The target is an RNA-binding protein from Pseudomonas, possibly a single domain of it.

Target sequence: MRKLILHLKGEYFDEIKAGRKPKEYRLVTPYWEKRLVGRTYDGIELARGYPKRGDVENRLTLPWLGYQRETILHRHFGPHPVEVFAISVAIEPEPESSEVIGTASTVR

Starting nanobody, numbered sequentially along the chain: EVQLVESGGGQVETGGSLRLSCQASGSTSSINRMAWFRQRPGKEREFVATIRTSDGRTTYGSSVKGRFTISRDNAKSTVYLQMNSLKPEDTAVYYCYAQWSGRFSWGQGTQVTVSS

The predicted pose of the binder on its target:
């Protein structure tokens, strides 16, 4: 089984687990292009920081529902719009708007 | 572990109705959300409807809102999808989904075919 593993800052993990944050963003970089473009996963695993093996409370496995390429404006990425991969981390429908100012999740 | 079994699929004419059922078994007390997805021919699996087990709150995809209703029988760990006013565009394999203990399960899928 092939999973994409993402490590998140606790507040963003908690928001996703609560169903309040439907997308996880990563900058469009050669690294993320290689991991996402043309790739298919069986699931996505989200981890609250770097939990120890077997720590089920700080891990969440979701179905792989793909990603979209978006342009966002967020102070975490500076004063100008940047292109991101918006990875689906919720099952609920997305807003219909094509322009989204997203909450930057940790790349920390 | 949670296992899901769908039933109720079939062929129906445009404007007709179908009711899908999904029976959960195993660690069903750990389920915090159930949902329906569908995969239309040549497309990716897409969200249809979800119900949260704690309070029964529901959410629908825009293409089915007002026509489909998700509901749950709390006593039987069963979720239903009532599909009304069916269109050819609703032709798909419908999958049951459950989120449980920080994990998830898919059912095997049931085919719905809407003829024009």

All structures and binding outcomes described here were computed by a model rather than measured.

## Position 97, glutamine

Swapping the nanobody's tyrosine 97 to glutamine sent computed binding far below that of the starting design, which remained the reference. In CDR3, Tyr97 had rested against the target's loop residues Pro63 and Ile91, whereas the variant could not be placed with confidence. Glutamine probably lacked the broad ring surface that suits those nonpolar side chains.

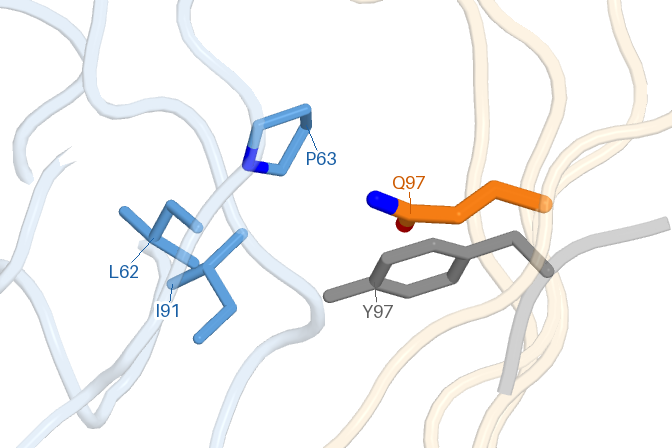
Tyrosine 97 to glutamine near the target's Leu62, Pro63 and Ile91, with the old side chain gray, the new one orange and target residues blue. Throughout, dashed lines are the polar contacts of just the one model drawn; the text goes by what most predictions agree on, which may be fewer bonds.

## Position 33, tyrosine

Changing arginine 33 to tyrosine, in CDR1, was predicted to be very damaging. The arginine had lain against the target's Ile91 and formed a salt bridge with its Glu92. Tyrosine cannot supply that positive charge, which may be why no reliable complex emerged.

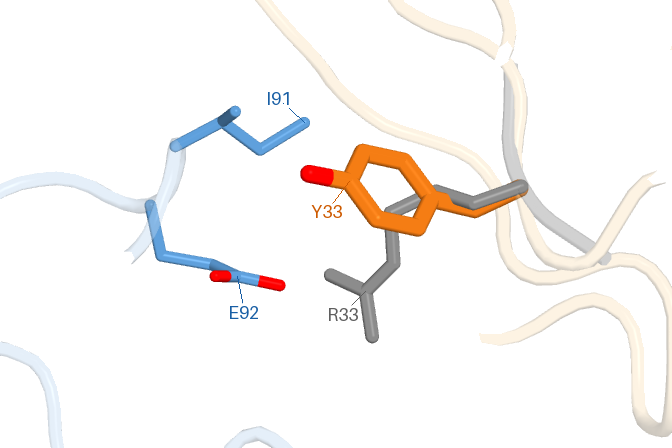
Arginine 33 to tyrosine, laid onto the reference pose, beside the target's Ile91 and Glu92.

## Position 50, valine

With threonine 50 changed to valine, predicted affinity fell steeply. This CDR2 threonine had touched the target's Glu92, but the variant's position was uncertain. Valine is nearly the same shape with a methyl in place of the hydroxyl, so polarity probably mattered beside the carboxylate.

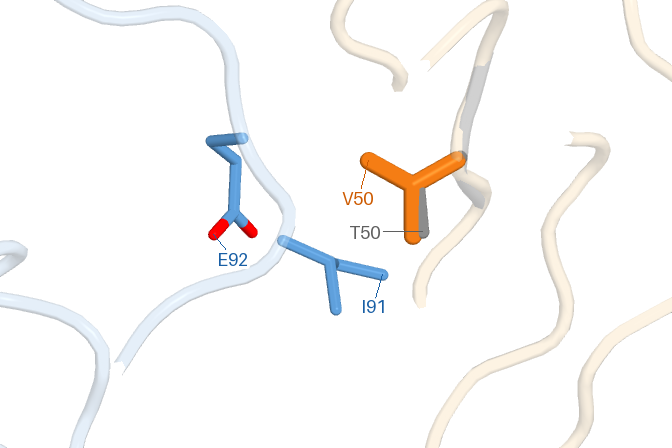
Threonine 50 to valine, overlaid on the reference pose, with the target's Ile91 and Glu92.

## Position 103, tyrosine

The swap of arginine 103 to tyrosine made the nanobody much less likely to bind, by the model. Arg103, in CDR3, had only grazed the target's Thr61, yet the variant had no dependable binding mode. So slight a contact did not explain the loss.

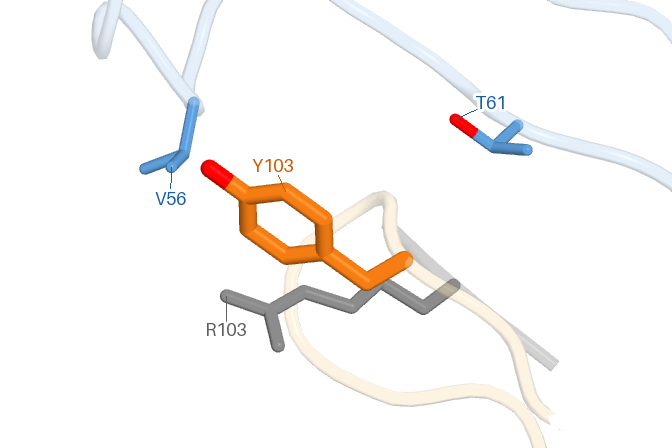
Arginine 103 to tyrosine near the target's Val56 and Thr61.

## Position 50, isoleucine

Computed binding went down sharply when threonine 50 became isoleucine. The threonine's contact with the target's Glu92 gave way to an unresolved interface. Like valine, isoleucine keeps the branched shape but drops the hydroxyl, again suggesting that a purely nonpolar group was a poor neighbour for the glutamate.

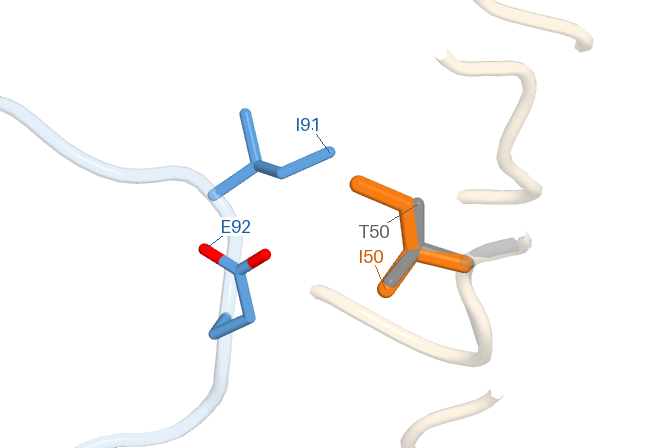
Threonine 50 to isoleucine, superposed on the reference pose, next to the target's Ile91 and Glu92.

## Position 35, serine

Alanine 35 to serine, in CDR1, brought a large fall in predicted affinity. The alanine had just brushed the target's Ile91, and the model could not settle the variant on the target. A hydroxyl may have been unwelcome near isoleucine, though that marginal contact hardly accounted for the effect.

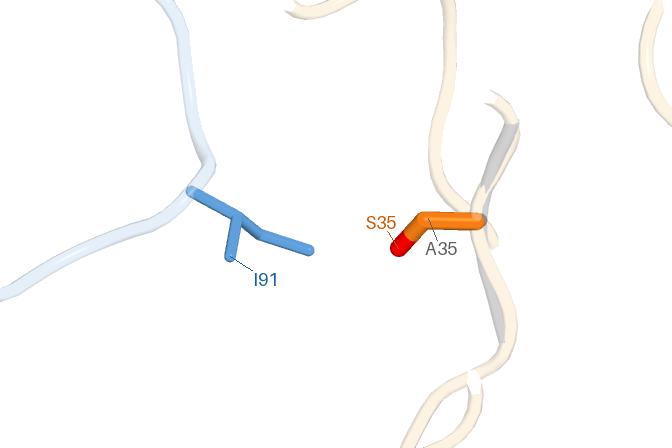
Alanine 35 to serine, laid onto the reference pose, by the target's Ile91.

## Position 59, tyrosine

Replacing threonine 59 with tyrosine was predicted to do severe damage. Like Thr50, this CDR2 residue had sat against the target's Glu92. The variant gave no trustworthy complex, and since tyrosine also carries a hydroxyl, its bulk and longer reach were the likelier problem.

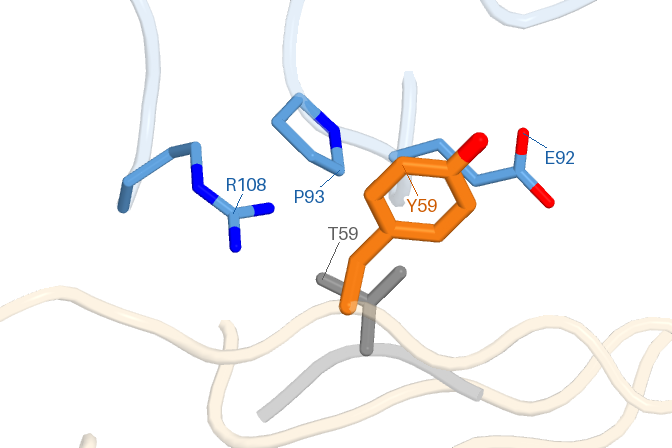
Threonine 59 to tyrosine with the target's Glu92, Pro93 and Arg108.

## Position 104, asparagine

The variant changing phenylalanine 104 to asparagine was far less likely to bind, according to the model. From CDR3, the ring had covered the target's Thr61, Leu62 and Pro63, where a strand runs into a loop. A small amide presumably could not cover that largely nonpolar stretch, and the docking became uncertain.

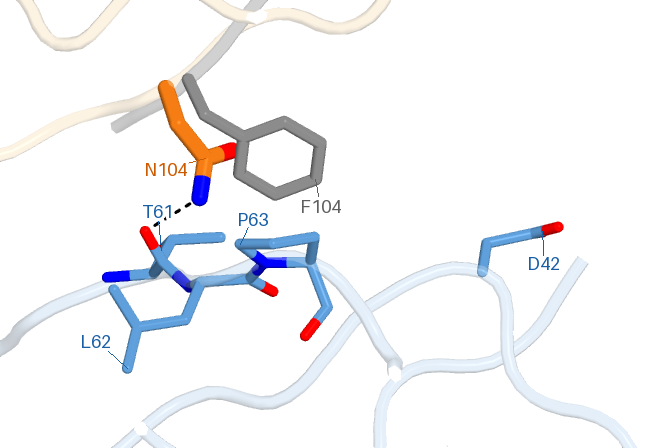
Phenylalanine 104 to asparagine among the target's Asp42, Thr61, Leu62 and Pro63.

## Position 104, tyrosine

Phenylalanine 104 to tyrosine also drove computed binding far down. The ring that had met the target's Thr61, Leu62 and Pro63 was retained, but no convincing placement was found. Being aromatic was apparently not enough, and the added hydroxyl may have been crowded or buried without a partner.

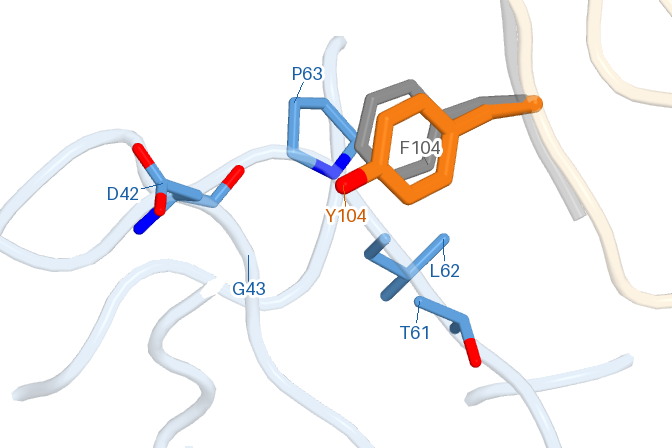
Phenylalanine 104 to tyrosine, overlaid on the reference pose, with the target's Asp42, Gly43 and Thr61 to Pro63.

## Position 33, histidine

Predicted affinity dropped heavily on changing arginine 33 to histidine, and the variant's contacts could not be assigned. Histidine is shorter and mostly uncharged at neutral pH, so it probably could neither extend along the target's Ile91 nor replace the salt bridge to Glu92.

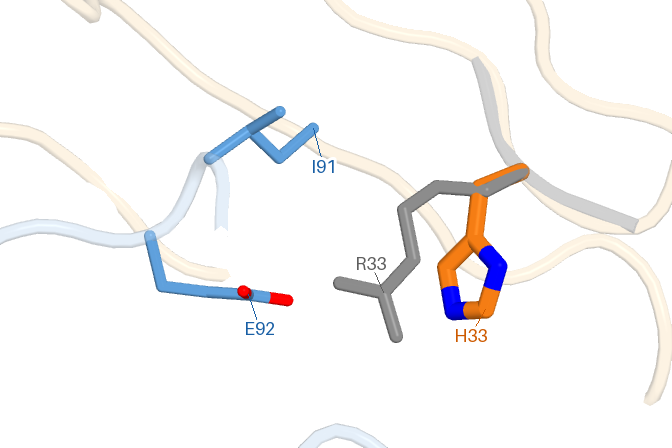
Arginine 33 to histidine, superposed on the reference pose, near the target's Ile91 and Glu92.

## Position 104, valine

Swapping phenylalanine 104 to valine was highly damaging in the prediction. No well-defined interface replaced the ring's contacts with the target's Thr61, Leu62 and Pro63. Valine is hydrophobic but short, which suggested that the site needed size and shape as well as nonpolar character.

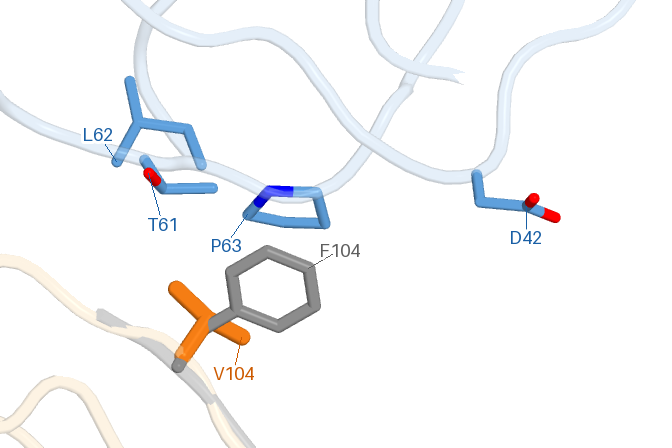
Phenylalanine 104 to valine, laid onto the reference pose, beside the target's Asp42, Thr61, Leu62 and Pro63.

## Position 33, glutamate

With arginine 33 switched to glutamate, the model rated binding much less likely. The swap reversed the charge that had paired with the target's Glu92, plausibly turning attraction into repulsion. The variant had no credible docked arrangement.

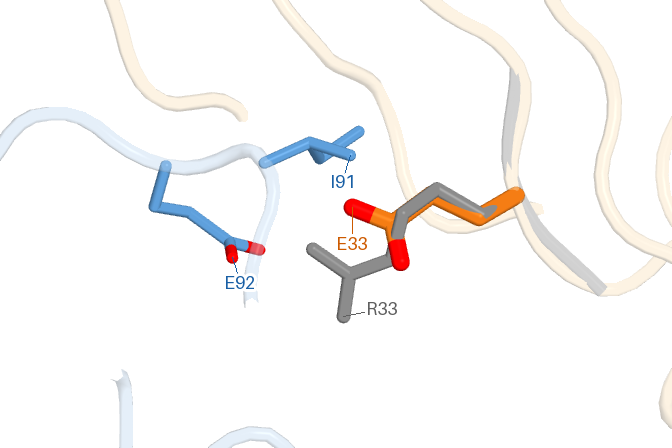
Arginine 33 to glutamate, overlaid on the reference pose, with the target's Ile91 and Glu92.

## Position 103, lysine

Arginine 103 to lysine lowered computed binding greatly. The charge was preserved, yet the complex became uncertain, as it had with tyrosine. The faint contact with the target's Thr61 again offered no explanation; perhaps arginine helped shape CDR3 itself.

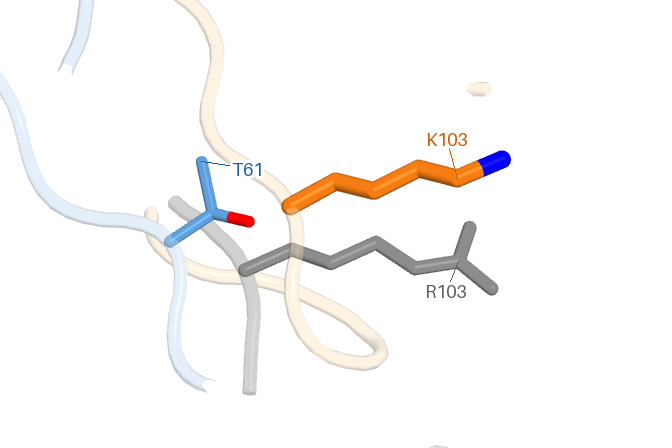
Arginine 103 to lysine next to the target's Thr61.

## Position 97, phenylalanine

When tyrosine 97 was changed to phenylalanine, predicted affinity fell a long way. A ring was still available for the target's Pro63 and Ile91, but the variant was not reliably positioned. Taken with the glutamine result, this suggested that both ring and hydroxyl mattered, although the contacts revealed no role for the hydroxyl.

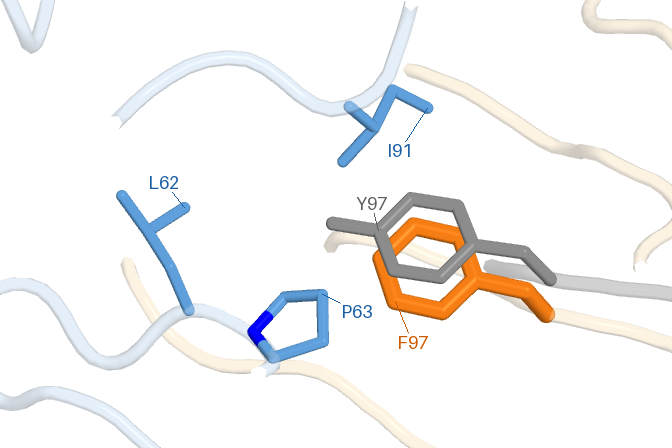
Tyrosine 97 to phenylalanine by the target's Leu62, Pro63 and Ile91.

## Position 33, lysine

Changing arginine 33 to lysine was predicted to be strongly advantageous, and this variant became the reference. Lysine lay against the target's Ile91 and formed a salt bridge with Glu92, just as arginine had. Unlike tyrosine, histidine or glutamate, it offers a hydrocarbon stem ending in a full positive charge, which suits that pair. The unchanged contacts did not explain its lead over arginine, though its slimmer tip may have fitted more easily.

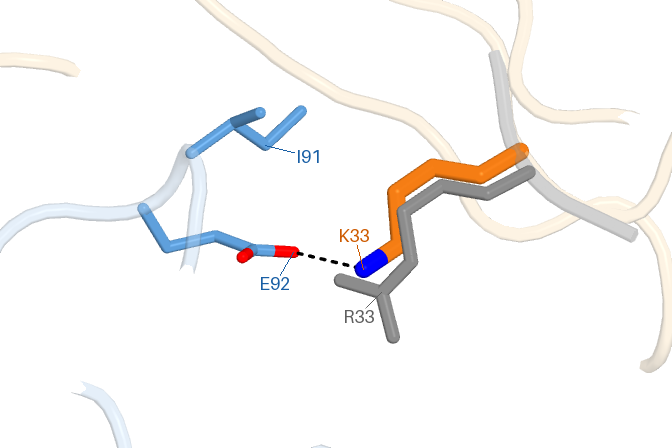
Arginine 33 to lysine with the target's Ile91 and Glu92.

## Position 102, methionine

On the Lys33 reference, swapping glycine 102 to methionine made computed binding go up, and the swap was carried forward. This CDR3 glycine had offered only a backbone hydrogen bond to the backbone of the target's Thr61. Methionine kept that bond and reached the target's helical Phe13 and Lys17, along with Arg59 and Leu60 on the strand.

The gain probably came from this added packing. A flexible, nonpolar side chain can settle against phenylalanine and leucine, and also against the hydrocarbon stems of lysine and arginine.

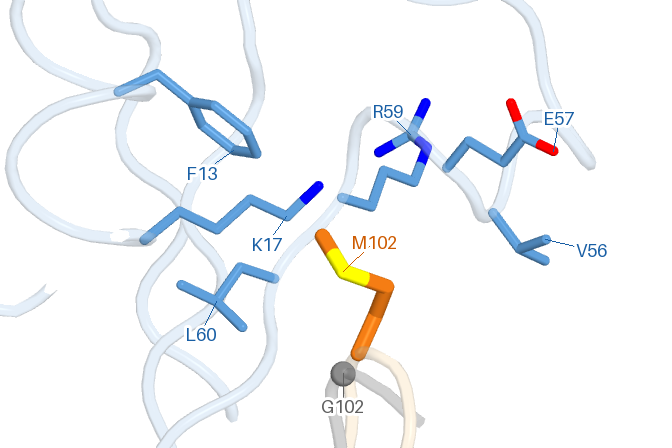
Glycine 102 to methionine amid the target's Phe13, Lys17, Val56, Glu57, Arg59 and Leu60.

## Position 104, valine on the new reference

Phenylalanine 104 to valine, now alongside Lys33 and Met102, left the nanobody far less likely to bind by the model, so the reference was kept. The ring had still spanned the target's Thr61, Leu62 and Pro63, and without it the placement was again unreliable. Methionine's nearby contacts apparently could not compensate.

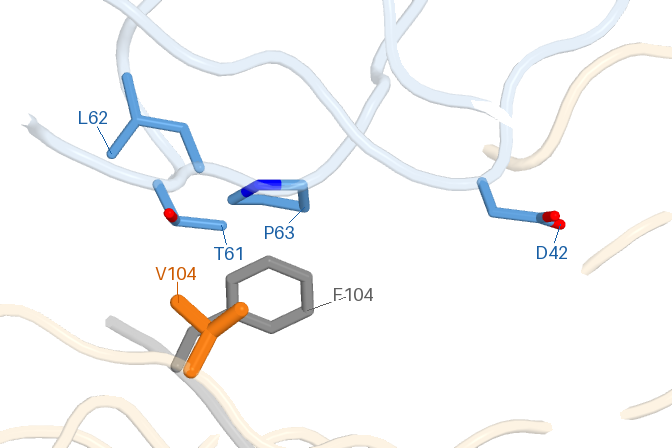
Phenylalanine 104 to valine near the target's Asp42, Thr61, Leu62 and Pro63.

## What the target wants

The best design combined arginine 33 to lysine with glycine 102 to methionine. Its predicted binding was far above that of the start, and its interface was modelled with confidence.

Final sequence: EVQLVESGGGQVETGGSLRLSCQASGSTSSINKMAWFRQRPGKEREFVATIRTSDGRTTYGSSVKGRFTISRDNAKSTVYLQMNSLKPEDTAVYYCYAQWSMRFSWGQGTQVTVSS

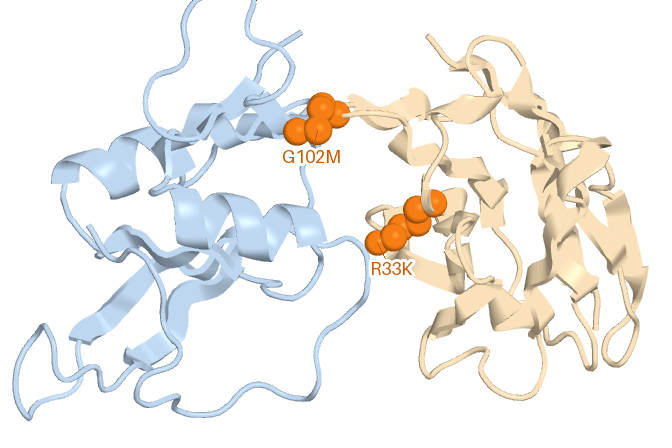
The whole final complex, with the target pale blue, the nanobody pale orange and the side chains that differ from the start as orange spheres.

Around the target's Ile91 and Glu92, the predictions favored a long, positively charged side chain at nanobody position 33, preferably lysine, with small, polar threonines at 50 and 59. Along the target's Arg59 to Pro63, they favored methionine at 102, keeping its backbone bond while reaching the helix, and phenylalanine at 104. Tyrosine at 97 bridged the target's Pro63 and Ile91.

The nanobody's framework completed the modelled interface: Phe37 met the target's Leu65 and Ile91, Phe47 met Ile91 to Pro93, and Trp106 met Pro63. These aromatics were never varied, so their importance was untested.

The predictions argued against losing the positive charge at 33, nonpolar replacements at 50, a bulky ring at 59 and smaller side chains at 104. Even adding a hydroxyl at 35 or 104, removing one at 97, or replacing the barely engaged Arg103 was predicted to be costly. The model favored leaving the snug contacts intact and adding nonpolar surface where a glycine had left room.